A tryptophan, the only one in the binding site, sits near the end of the target, a WxL domain-containing protein from Lacticaseibacillus brantae. The structures and the effects of all mutations are inferred by computation, not measured.

Target: MKFLEADQPLVIVEVPDLHFGENNQIEAGTELTLPLVDSGKYVNSDSNEGTLQSGKTIQIRDSRSKNNAEGWELRAQFEGDFENQTGSTFSGSISFTNASVKESSDNNPSTLGTNSTINGADNVIAQRASGSSGLSTLDFTNDDVQLTVPAAAQLDADGIYQTTIKWTLTSAP

Starting 66-residue minibinder: PRRFRPGERPRFERLTPPPRRLERLPDGTQVLETPAELQFPLSPDVAEGEEIEFRGRRYRAVPIPP

The binder's third strand pairs with the target strand bearing that tryptophan, Trp167, and also hydrogen-bonds to target residues 18 to 21. Each variant is compared with the baseline, the best design so far. All mutations are in the binder.

## Positions 11 and 30

With p.Arg11Asn and p.Gln30Lys, is predicted binding stronger or weaker? Much weaker. Originally, Arg11 forms a salt bridge with target Glu22, while Gln30 lies against target Val11 and Ile12, hydrogen-bonding to the Ile12 backbone. The variant cannot be placed reliably, so neither loss can be singled out.

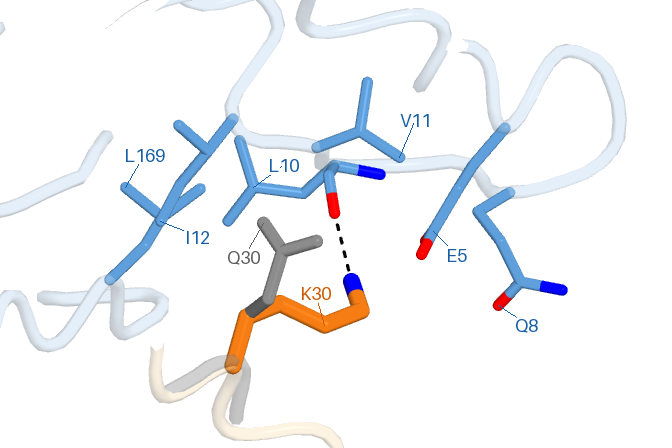
p.Gln30Lys near target Val11, Ile12 and Leu169, with the old side chain gray, the new orange and the target blue. Throughout, dashed lines are the polar contacts of just the one model drawn; a bond that most other predictions lack is treated as absent in the text.

## Positions 14 and 37

Are p.Arg14Pro and p.Glu37Asp bad news for predicted binding? No, the news is neutral. Proline trades contacts with target His19 and Glu22 for packing on target Tyr42 and Leu52. The shorter Asp37 loses its hydrogen bond to target Gln162 but keeps the one to His19, which may suffice.

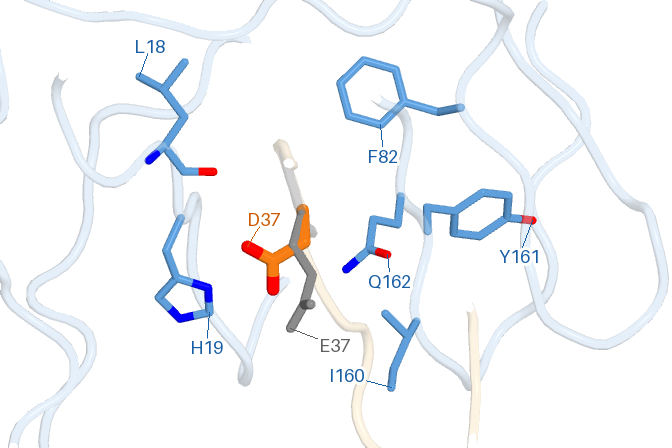
p.Glu37Asp near target His19 and Gln162.

## Positions 11 and 59

What do p.Arg11His and p.Tyr59Lys do to predicted affinity? They lower it sharply. Histidine, shorter and mostly uncharged, gives up the salt bridge to target Glu22. Lys59 still meets target Ile160 but lacks tyrosine's hydrogen bond to Gln162. Either loss could matter.

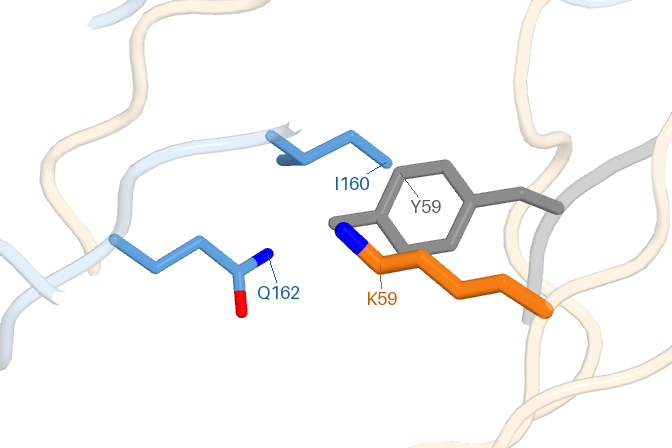
p.Tyr59Lys near target Ile160 and Gln162.

## Positions 13 and 18

Do p.Glu13Asp and p.Pro18Lys make modelled binding stronger or weaker? Far weaker. Both positions hardly reach the target before or after, so their contacts don't explain it. Removing a rigid proline may loosen the binder's loop.

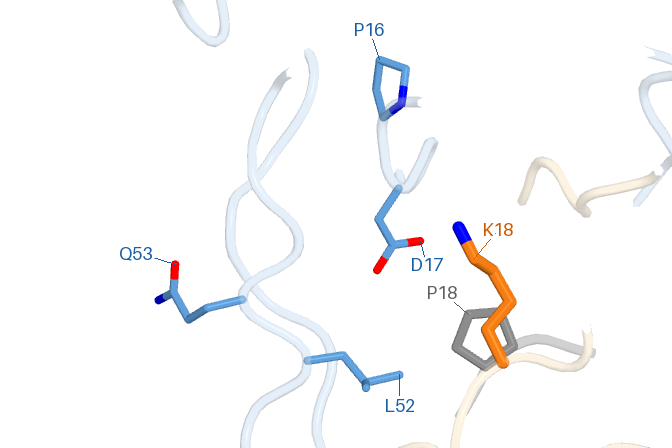
p.Pro18Lys near target Asp17 and Leu52.

## Positions 50 and 57

Are p.Glu50Gln and p.Arg57Tyr bad news? Yes, predicted binding suffers. Position 50 stays clear of the target, while position 57 goes from grazing target Leu52 to packing on Gln162. That added contact leaves the decline unexplained.

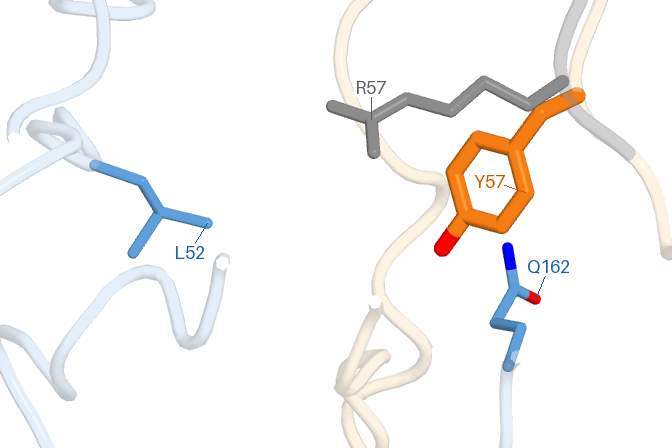
p.Arg57Tyr near target Leu52 and Gln162.

## Position 39

What does p.Gln39Arg do to computed affinity? It lowers it greatly. Arginine gains a salt bridge with target Glu22, but its backbone bonds move from target Gly21 and Asn24 to Phe20 and Glu22, and binder Arg14 loses its own bridge to Glu22. The bulkier side chain may suit this spot poorly despite its complementary charge.

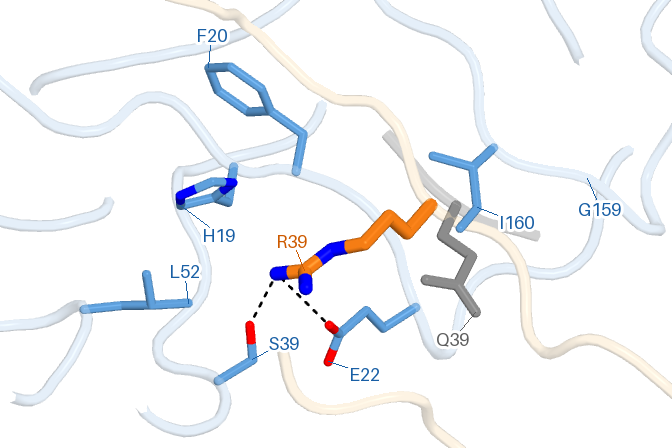
p.Gln39Arg near target His19, Glu22 and Ile160.

## Positions 33 and 39

Stronger or weaker: what is predicted for p.Glu33Tyr with p.Gln39Phe? Neither; about equal. Tyr33 removes a negative charge beside target Glu79 and adds packing on Lys166. Phe39 leaves target Glu22 for His19, and its backbone pairs with Phe20 instead of Gly21. A gain and a loss may cancel.

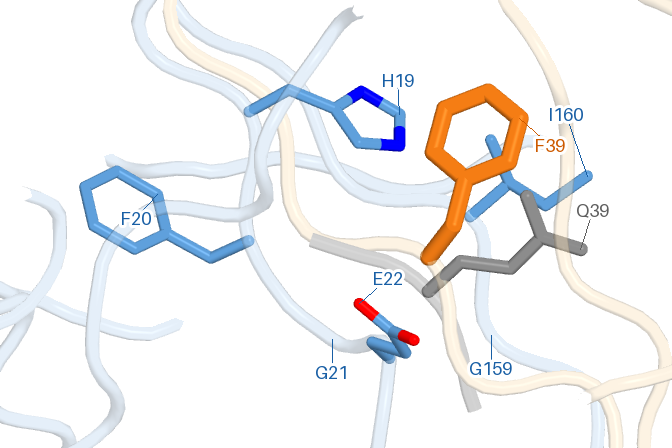
p.Gln39Phe near target His19, Phe20 and Ile160.

## Position 31

Is p.Val31Arg bad news for expected binding? No, it changes little. Valine rests on target Lys166, whereas arginine packs on Thr168 and brings a like charge near that lysine. Its flexibility may soften the repulsion.

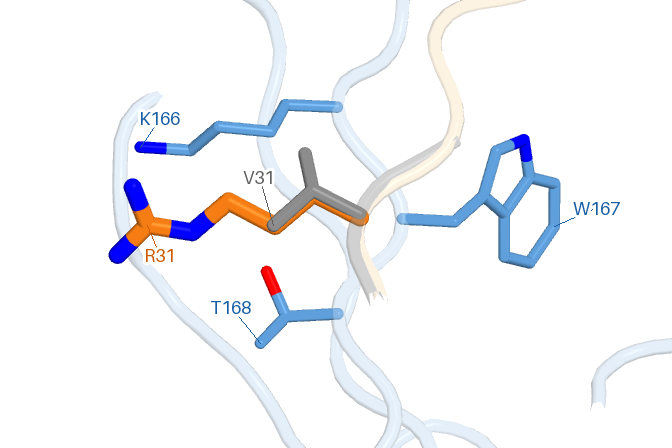
p.Val31Arg near target Lys166 and Thr168.

## Positions 33 and 42

What do p.Glu33Tyr and p.Leu42Val do to predicted affinity? They raise it, and both enter the baseline. Tyrosine again replaces an acid facing target Glu79 and spreads over Thr164 and Lys166. Position 42 only brushes the target loop around Asp158 either way. Relieved repulsion is a plausible cause, though neither mutation is tested alone.

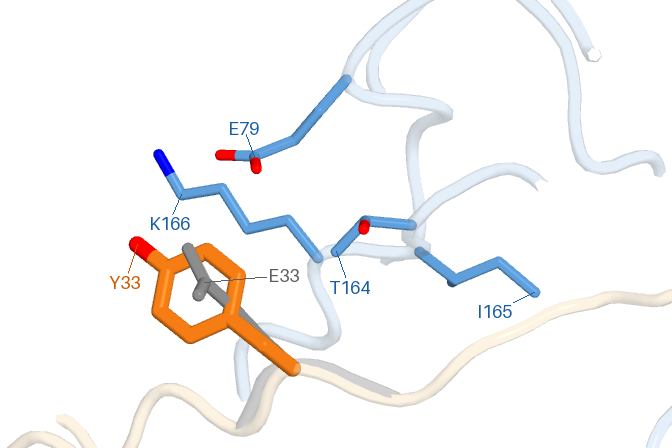
p.Glu33Tyr near target Glu79, Thr164 and Lys166.

## Position 37

Is the p.Glu37Trp variant's modelled binding stronger or weaker? Much weaker. Tryptophan keeps the backbone bonds to target Leu18 and Phe20 and packs more widely, but loses the hydrogen bonds to His19 and Gln162. Since aspartate was tolerated, this spot probably suits a compact partner for His19.

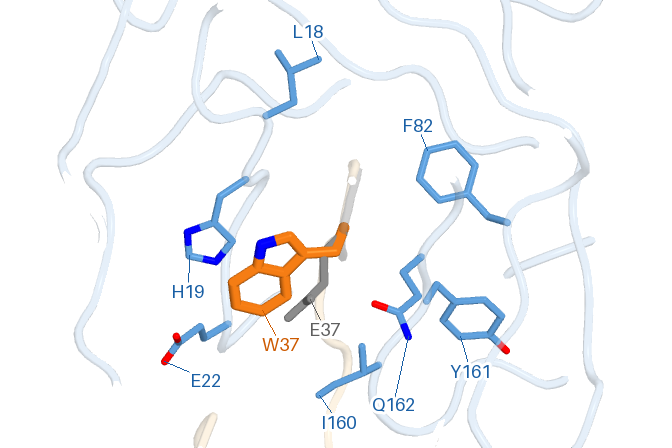
p.Glu37Trp near target His19, Glu22 and Gln162.

## Positions 51 and 60

Do p.Glu51Phe and p.Arg60His spell bad news? Yes, computed binding falls. Neither position holds a lasting target contact before or after, so the interface offers no explanation.

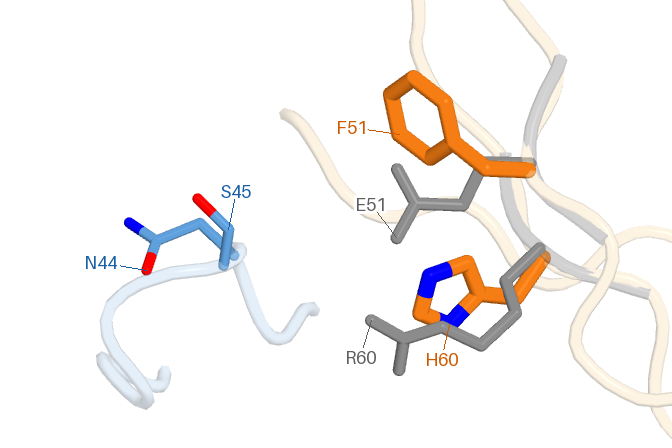
p.Glu51Phe and p.Arg60His, with target Asn44 and Ser45.

## Position 12

What does p.Phe12Tyr do to expected affinity? Nothing meaningful. Both rings on the binder's first strand pack against target Ile160, and the added hydroxyl finds no evident partner.

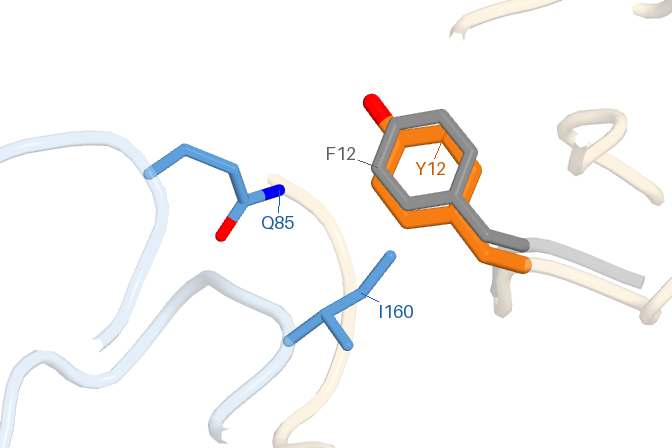
p.Phe12Tyr near target Gln85 and Ile160.

## Positions 12 and 15

Do p.Phe12Met and p.Leu15Asn leave predicted binding stronger or weaker? Far weaker. Methionine still touches target Ile160, though without a flat ring. In the binder's loop, polar Asn15 loses leucine's packing on target Val43 and its backbone bond to Asn44. Their separate effects are unknown.

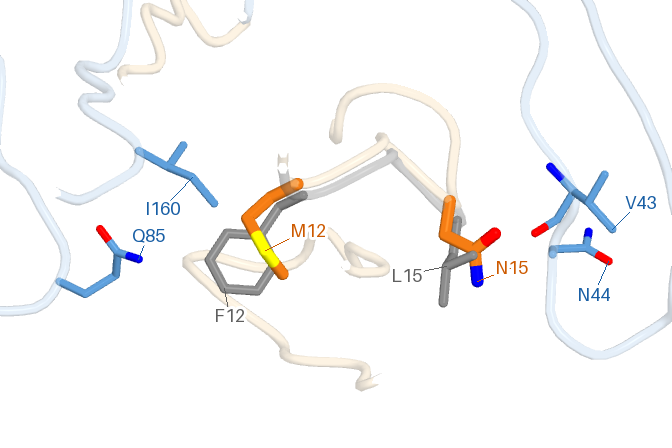
p.Phe12Met and p.Leu15Asn near target Ile160, Val43 and Asn44.

## Position 10

Is p.Pro10Val bad news? No, good news: predicted binding rises, and valine joins the baseline. Neither residue has a steady target contact, but binder Leu38 shifts from target Leu34 toward Phe82 and Tyr161. That shift also appears in variants that fare worse, so the likelier inference is that valine suits the binder's first strand better than proline.

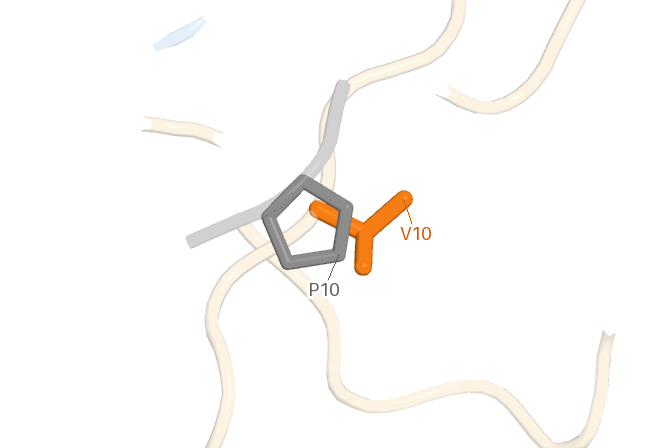
p.Pro10Val, with no target residue close enough to draw.

## Positions 34 and 47

What do p.Thr34Ile and p.Ala47Pro do to modelled affinity? They raise it, and both carry forward. Isoleucine gives up threonine's hydrogen bond to target Trp167 and packs on nonpolar Val15, keeping the backbone pairing with Ile165. Pro47, like alanine, stays off the target but may stiffen its loop. Either could contribute.

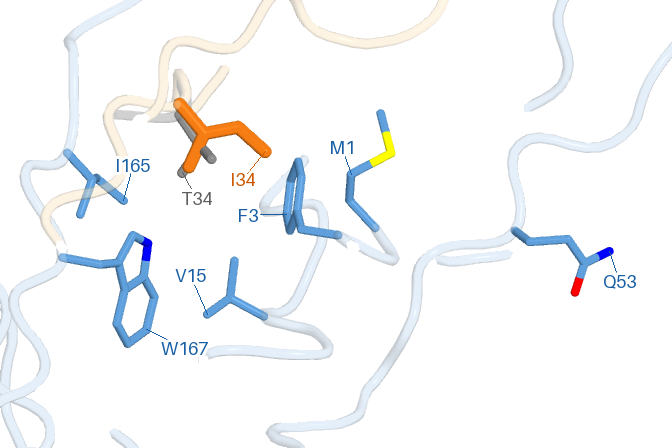
p.Thr34Ile near target Val15, Ile165 and Trp167.

## Position 35

Is binding predicted to be stronger or weaker with p.Pro35Asn? Neither; about equal. Proline packs on target Gln162, whereas asparagine hydrogen-bonds to it and to Thr164. Binder Glu37 loses its own bond to Gln162, perhaps offsetting the gain.

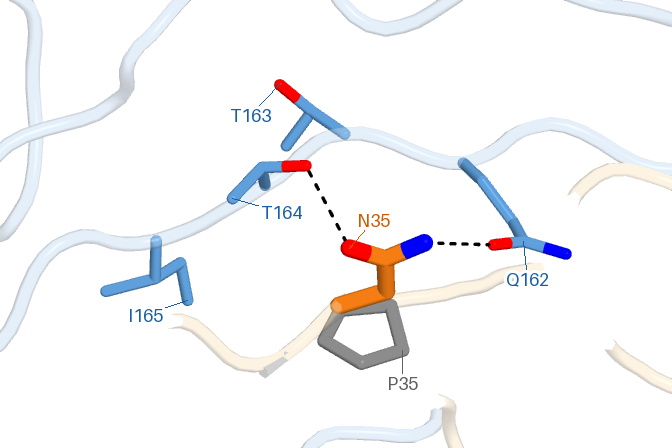
p.Pro35Asn near target Gln162, Thr163 and Thr164.

## Positions 12 and 39

Are p.Phe12Leu and p.Gln39Glu bad news for computed binding? Yes, it suffers badly. Leu12 still meets target Ile160, without a ring. Glu39 leaves Ile160, hydrogen-bonds to target His19 and places an acid against Glu22. Repulsion or poorer packing could be responsible.

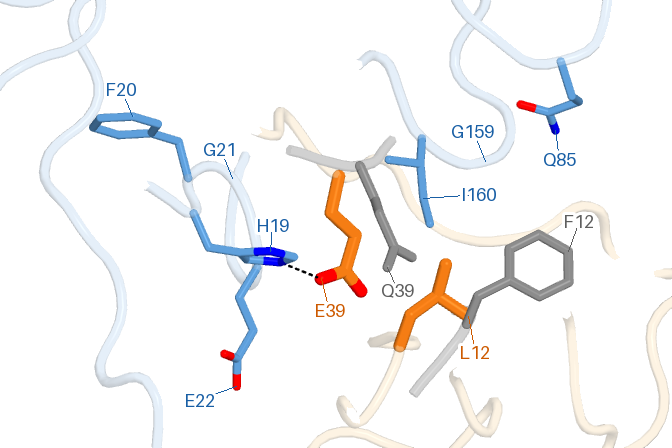
p.Phe12Leu and p.Gln39Glu near target His19, Glu22 and Ile160.

## Positions 35 and 39

What do p.Pro35Ser and p.Gln39Phe do to predicted affinity? They lower it steeply. Little Ser35 only skims target Gln162, where proline packs. Phe39 adds contact with target His19 and this time keeps glutamine's backbone bonds, while binder Leu38 slips off target Phe82 and Tyr161. Phe39 earlier appeared in a neutral pair, so its share is uncertain.

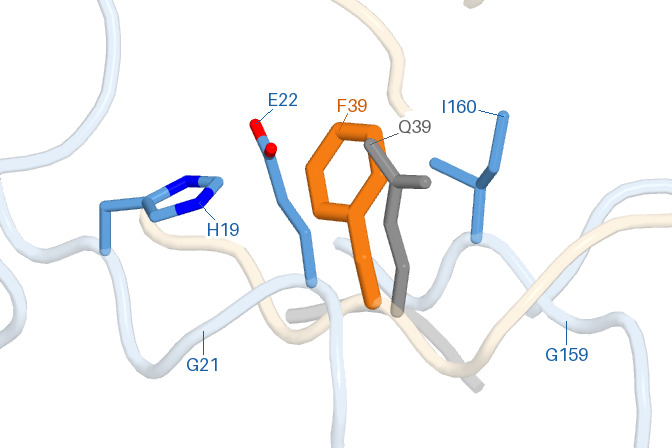
p.Gln39Phe near target His19, Glu22 and Ile160.

## The resulting design

The best design carries p.Pro10Val, p.Glu33Tyr, p.Thr34Ile, p.Leu42Val and p.Ala47Pro. It is predicted to bind far better than the start, with a confidently modelled interface.

Final binder: PRRFRPGERVRFERLTPPPRRLERLPDGTQVLYIPAELQFPVSPDVPEGEEIEFRGRRYRAVPIPP

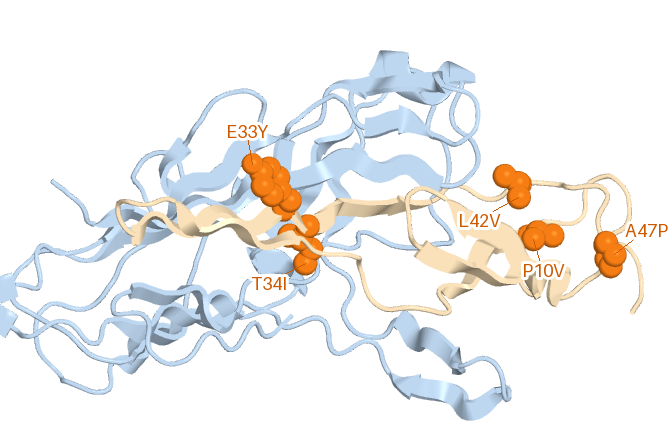
The final complex, with the target pale blue, the binder pale orange and changed side chains as orange spheres.

## What the target wants

The predictions favor a binder strand, residues 30 to 40, paired along the target's backbone from Leu169 to Gly159. Nonpolar binder residues line it: Leu32 and Ile34 on target Val15, Ala36 on Phe82 and Ile165, Leu38 among Phe20, Phe82 and Phe90, and Phe40 against Ile26 and Tyr161. Of these, only position 34 is varied.

Among the other binder positions, the predictions favor tyrosine at 33 beside target Glu79, an acid at 37 for target His19, glutamine at 39 and valine at 10. Evidence from paired mutations also supports keeping Arg11 for target Glu22, Leu15 for target Val43, Gln30 for target Ile12, and an aromatic ring at 12 and Tyr59 against target Ile160.

They disfavor tryptophan at 37, arginine at 39 and, less certainly, glutamate at 39. Extra contacts alone do not ensure better predicted binding, and residues away from the interface cannot be assumed free to change.